Client: My target is the hydrogenase assembly protein HypC: MCLAMPMKIKTIDGKTASCDAGGLTQSVRIDFIEDALPGDYVMVHAGFAIEKMSEKEAKENLELLEEIQNAL

My starting binder is an antibody Fv: VH: QVQLVQSGAEVKKPGASVKVSCKASGYTSKYSIDHWVRQAPGQGLEWMGYIAPINGKTNYHQNFKDRVTMTRDTSISTAYMELSRLRSDDTAVYYCARLEVDPRQNGLEQPWGQGTTVTVSS VL: DIVMSQSPSSLSASVGDRVTITCKSSQSLSFSDDGQQFLAWYQQKPGKSPKLLIYWASTRASGVPDRFSGSGSGTDFTLTISSLQPEDFATYYCQQFFYDETFGQGTKLEIK

Where do they meet?

Consultant: The heavy chain (HC) covers a largely hydrophobic HypC patch around Phe32, His45, Phe48 and Ile50. The light chain (LC) meets a more polar surface around Lys15, Thr16, Ser27 and Arg29. Binder residues carry HC or LC, the others are HypC's, and numbering is sequential along each chain. None of these binders has been made or assayed; structures and binding effects alike are predictions.

Client: What does HC Asn106Asp do?

Consultant: It is predicted to be harmless. The asparagine rests against Cys2, whereas the aspartate finds no lasting partner. LC Trp56 picks up Gly47, perhaps compensating. The starting design remains the current lead.

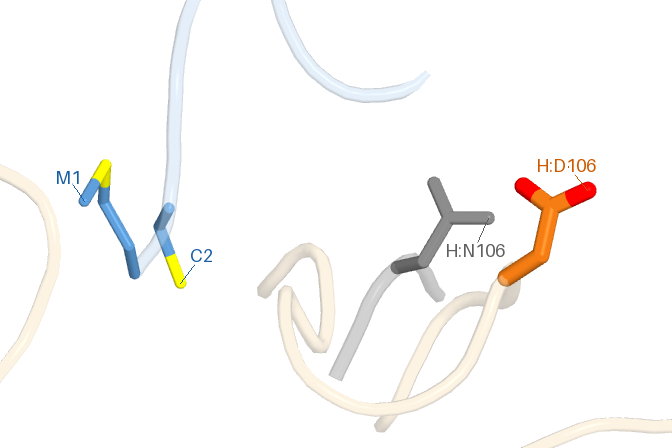
HC Asn106Asp near Met1 and Cys2, with the old side chain gray, the new one orange and target residues blue. In every panel, a dashed line is a polar contact in that particular model; the text goes by what most predictions agree on, which may be fewer bonds.

Client: And HC Tyr31Phe/Leu99Ile?

Consultant: This candidate scores below the current lead. HC Tyr31 lies against Ala4, Met43, His45 and Ile50, and HC Leu99 against Ala46 and Phe48. The candidate cannot be placed reliably, and either the missing hydroxyl or the altered branching could be responsible.

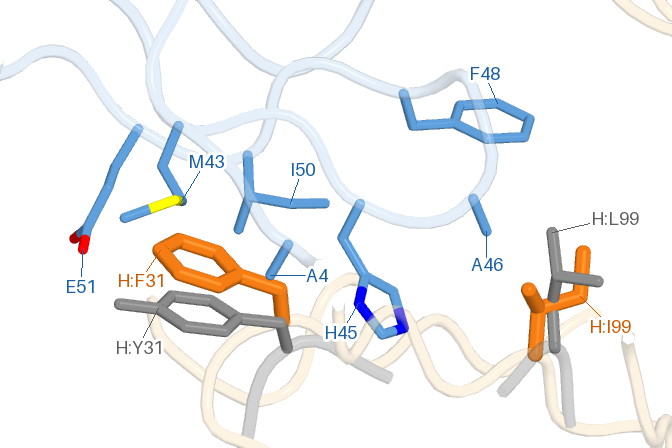
HC Tyr31Phe/Leu99Ile laid onto the earlier pose, near Met43, His45, Ala46, Phe48 and Ile50.

Client: How about LC Phe31Val/Phe97Tyr?

Consultant: The pair is predicted to be harmful. Originally, LC Phe31 spans Asp13, Thr16, Ala17 and Ser18, while the LC Phe97 backbone hydrogen-bonds to Arg29. No dependable arrangement emerges afterward. Valine may cover too little of the strand, but the added hydroxyl could also matter.

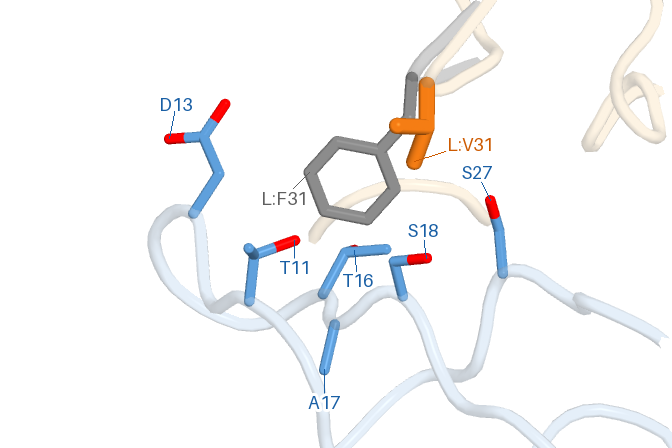
LC Phe31Val laid onto the earlier pose, near Asp13, Thr16, Ala17 and Ser18.

Client: What about LC Glu101Ala?

Consultant: It scores level with the current lead and is not kept. Neither side chain holds a steady contact here. The binder shifts, however: HC Tyr31 leaves Ala4, Met43 and His45 for Phe32, which HC Val101 also reaches.

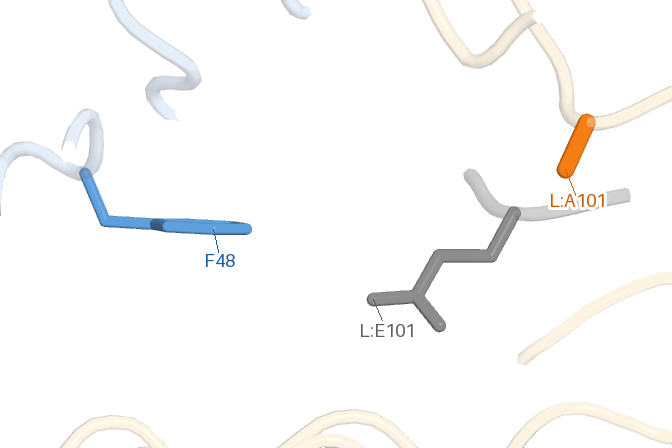
LC Glu101Ala, shown with Phe48.

Client: And HC Ile33Val/Asn55Ser?

Consultant: That scores below the current lead. HC Ile33 nestles among Phe32, Phe48 and Ile50, and HC Asn55 hydrogen-bonds to the Ile50 backbone. The shorter replacements may not reach, though the new pose is too uncertain to tell.

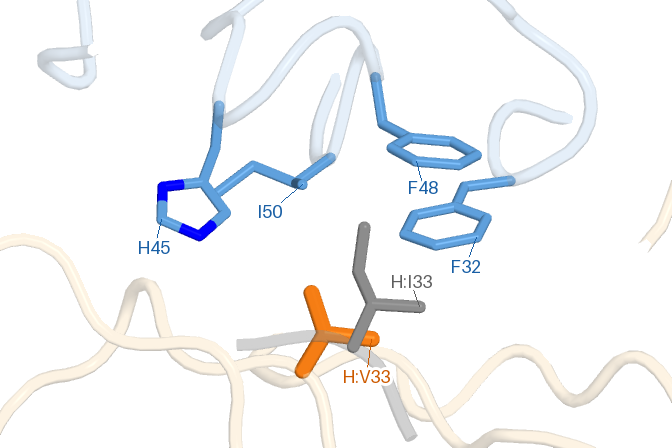
HC Ile33Val beside Phe32, His45, Phe48 and Ile50.

Client: What happens with LC Phe31Asn/Tyr99Gly?

Consultant: These edits are predicted to be harmless, without displacing the current lead. LC Asn31 trades the ring's packing for a hydrogen bond from its backbone to Ser27. LC Gly99 gives up Lys15 and only grazes Arg29. The binder shifts and HC Tyr31 bonds to Glu51, possibly offsetting those losses.

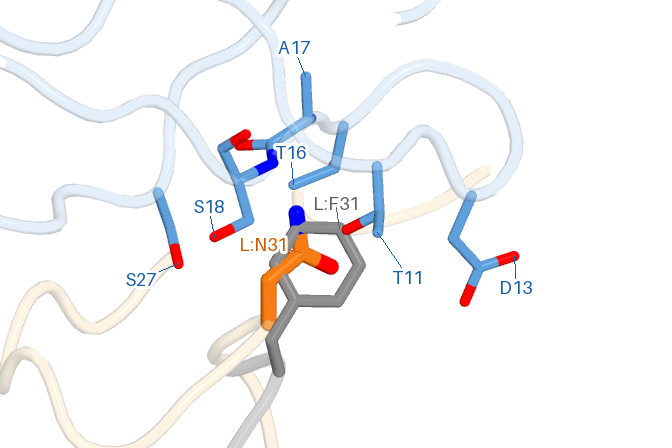
LC Phe31Asn near Asp13, Thr16, Ser18 and Ser27.

Client: And HC Ser32Gly/LC Phe38Ser?

Consultant: It scores about the same, so neither edit stays. HC position 32 swaps a faint touch on His45 for one on Phe32. LC Phe38 covers Thr16, Ser27, Val28 and Arg29, whereas serine merely brushes Ser27. Again, a shift bringing HC Tyr31 to Glu51 may compensate.

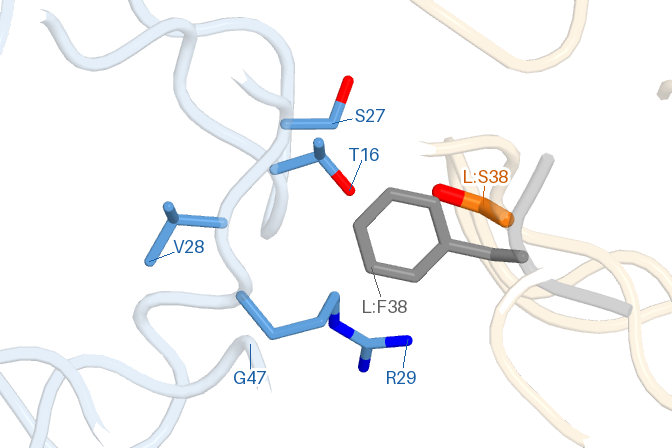
LC Phe38Ser facing Thr16, Ser27, Val28 and Arg29.

Client: How does HC Leu108Tyr fare?

Consultant: It is predicted to be harmful. Leucine sits against Ala46, and with tyrosine the binder has no trustworthy placement. The larger, more polar ring may fit poorly beside this target loop.

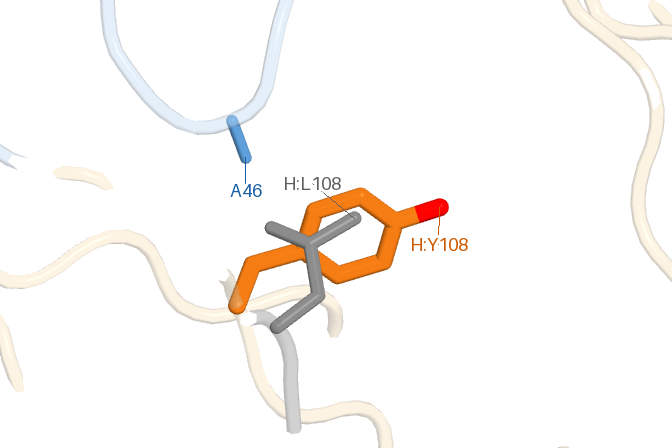
HC Leu108Tyr laid onto the earlier pose, beside Ala46.

Client: And LC Phe98Asn?

Consultant: The prediction is essentially unchanged, as is the current lead. Ring packing on Thr16 disappears and the pose shifts, but the hydrogen bond to Thr16 survives. It comes from the binder's backbone, which may explain the tolerance.

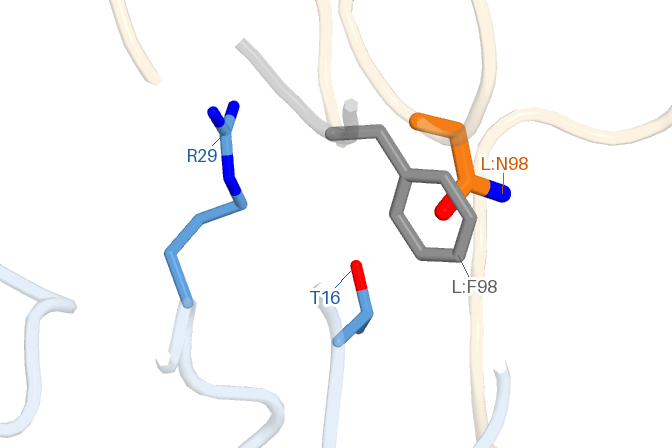
LC Phe98Asn near Thr16 and Arg29.

Client: What about HC Leu99Arg?

Consultant: It is predicted to be harmless and is not carried forward. Arginine loses Ala46 but keeps Phe48 in a shifted pose. Its long hydrocarbon stem may stand in for leucine, although its charge lies near the similarly positive Arg29.

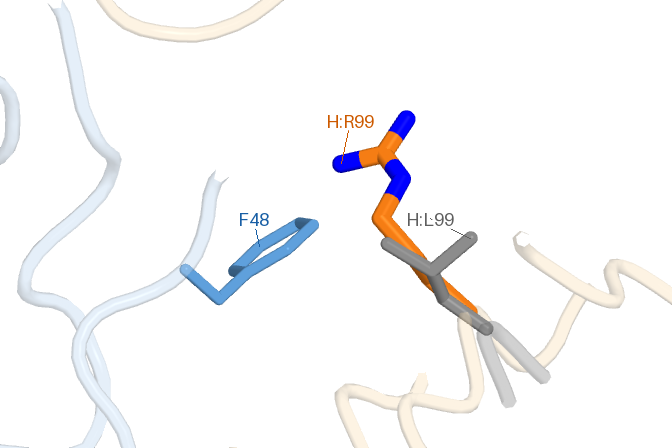
HC Leu99Arg beside Phe48, with the old binder laid onto the new pose.

Client: And LC Phe97Leu?

Consultant: This scores above the current lead and replaces it. Both residues bond to Arg29 through their backbone, so that contact does not explain the gain. Elsewhere, HC Val101 exchanges Cys2 for Leu3 and Ala4, and LC Trp56 reaches Met1. The smaller side chain may let neighboring loops settle differently.

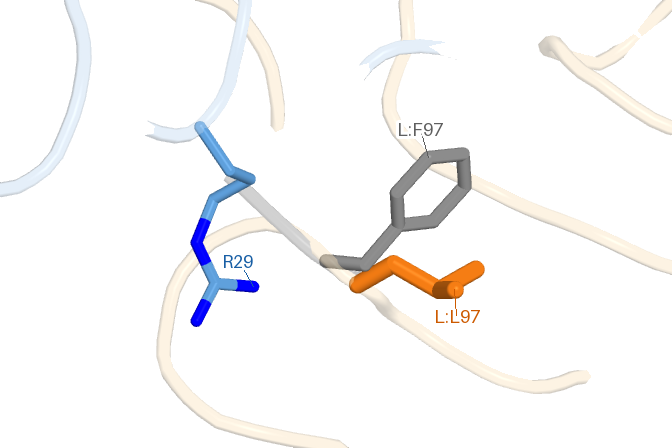
LC Phe97Leu next to Arg29.

Client: What does HC Tyr31Arg do on that background?

Consultant: It is predicted to be harmful. Arginine still lies against Met43, His45 and Ile50, but loses tyrosine's packing and hydrogen bond with Glu51, plus its backbone bond to His45. HC Asn55 also lets go of Ile50. The ring may position a polar group better than a flexible, charged chain does.

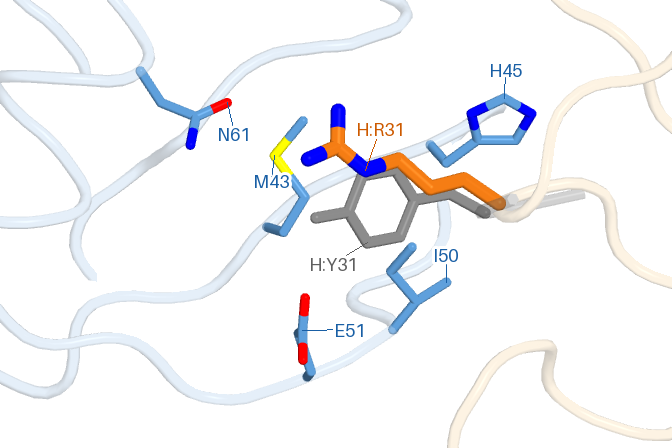
HC Tyr31Arg among Met43, His45, Ile50 and Glu51.

Client: How about HC Ala52Val/Pro103Leu?

Consultant: This candidate scores far above the current lead, and both edits are kept. HC Val52 retains alanine's contact with Phe32, while HC Leu103 reaches His45 and Ile50, where proline has no steady partner. The binder shifts, with HC Tyr31 leaving Met43 and His45 for Phe32. Fuller coverage of the hydrophobic patch is a plausible cause, but neither edit can be credited alone.

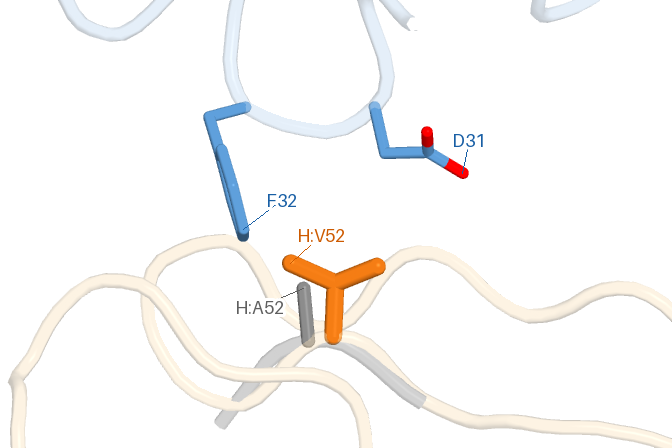
HC Ala52Val near Asp31 and Phe32, with the old binder laid onto the new pose.

Client: And HC Tyr31Thr/Leu108Tyr?

Consultant: Together they are predicted to be very harmful. HC Thr31 keeps Phe32 but loses Ile50 and the Glu51 bond. HC Tyr108 keeps Phe48 but loses Ala46, whose backbone also loses its bond from HC Asn106. New backbone bonds to His45 apparently do not compensate. Both edits may contribute, since HC Leu108Tyr alone also scores lower on the starting design.

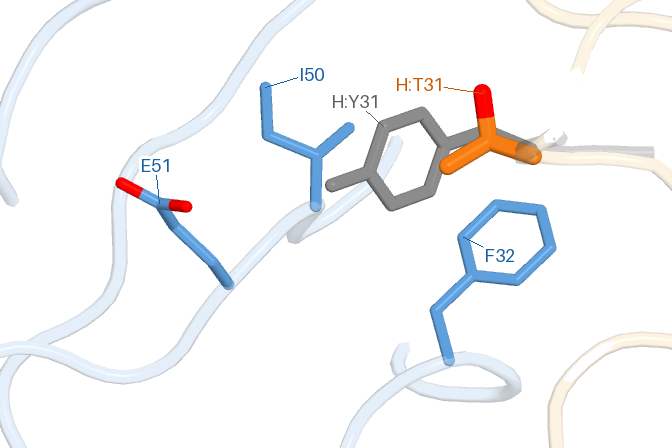
HC Tyr31Thr near Phe32, Ile50 and Glu51.

Client: What about HC Gly107Leu/LC Gln36Ile?

Consultant: The pair is predicted to be helpful and joins the current lead. Before and after, HC position 107 only skims Ala46, and LC position 36 skims Gln26, Ser27 and Gly47. The contacts leave this gain unexplained.

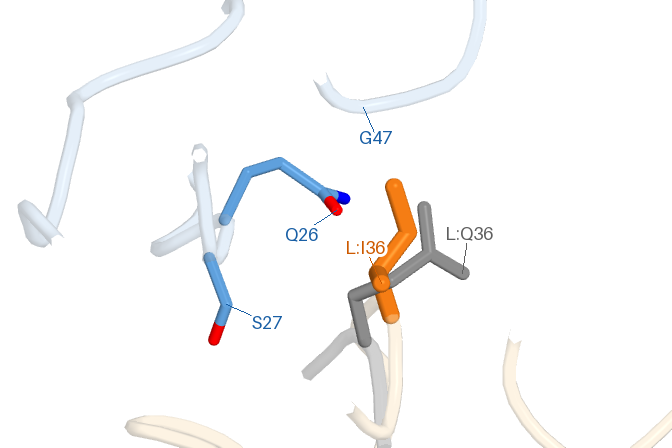
LC Gln36Ile near Gln26, Ser27 and Gly47.

Client: And LC Phe31Leu?

Consultant: It scores below the current lead. Leucine preserves the contacts with Thr16, Ala17, Ser18 and Ser27 but loses Asp13, while LC Ile36 and LC Trp56 gain Gly47. A broad ring may suit this strand surface in this pose, although the earlier asparagine candidate suggests it is not always required.

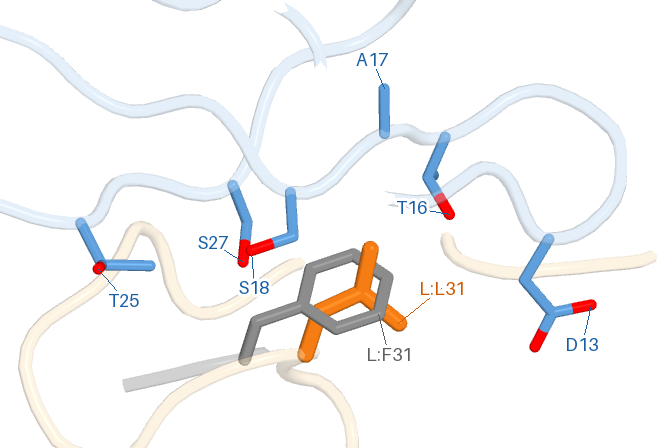
LC Phe31Leu near Asp13, Thr16, Ala17, Ser18 and Ser27.

Client: Which design comes out best overall?

Consultant: The one carrying HC Ala52Val/Pro103Leu/Gly107Leu and LC Gln36Ile/Phe97Leu: VH: QVQLVQSGAEVKKPGASVKVSCKASGYTSKYSIDHWVRQAPGQGLEWMGYIVPINGKTNYHQNFKDRVTMTRDTSISTAYMELSRLRSDDTAVYYCARLEVDLRQNLLEQPWGQGTTVTVSS VL: DIVMSQSPSSLSASVGDRVTITCKSSQSLSFSDDGIQFLAWYQQKPGKSPKLLIYWASTRASGVPDRFSGSGSGTDFTLTISSLQPEDFATYYCQQLFYDETFGQGTKLEIK

It scores far above the start, with moderate confidence in its predicted interface.

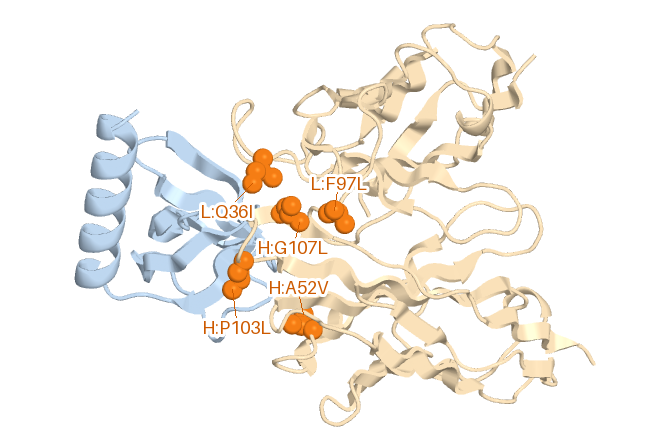
The final complex, with HypC pale blue, the binder pale orange and side chains differing from the start as orange spheres.

Client: So what does HypC want from a binder?

Consultant: The predictions favor hydrophobic coverage of Phe32, His45, Ala46, Phe48 and Ile50. That comes from tyrosine at HC position 31 and aliphatic side chains at HC positions 33, 52, 99, 101, 103 and 108.

On the polar side, they favor LC Phe31 across the strands and leucine at LC position 97, whose backbone bonds to Arg29. LC Phe38 adds packing, and LC Glu101 ends up forming salt bridges with Lys15 and Arg29, so their early tolerance of edits may not carry over. HC Leu107 and LC Ile36 are favored as a pair despite little contact.

They argue against tyrosine at HC position 108, replacing HC Tyr31, leucine at LC position 31, and shortening HC Ile33 and HC Asn55 together.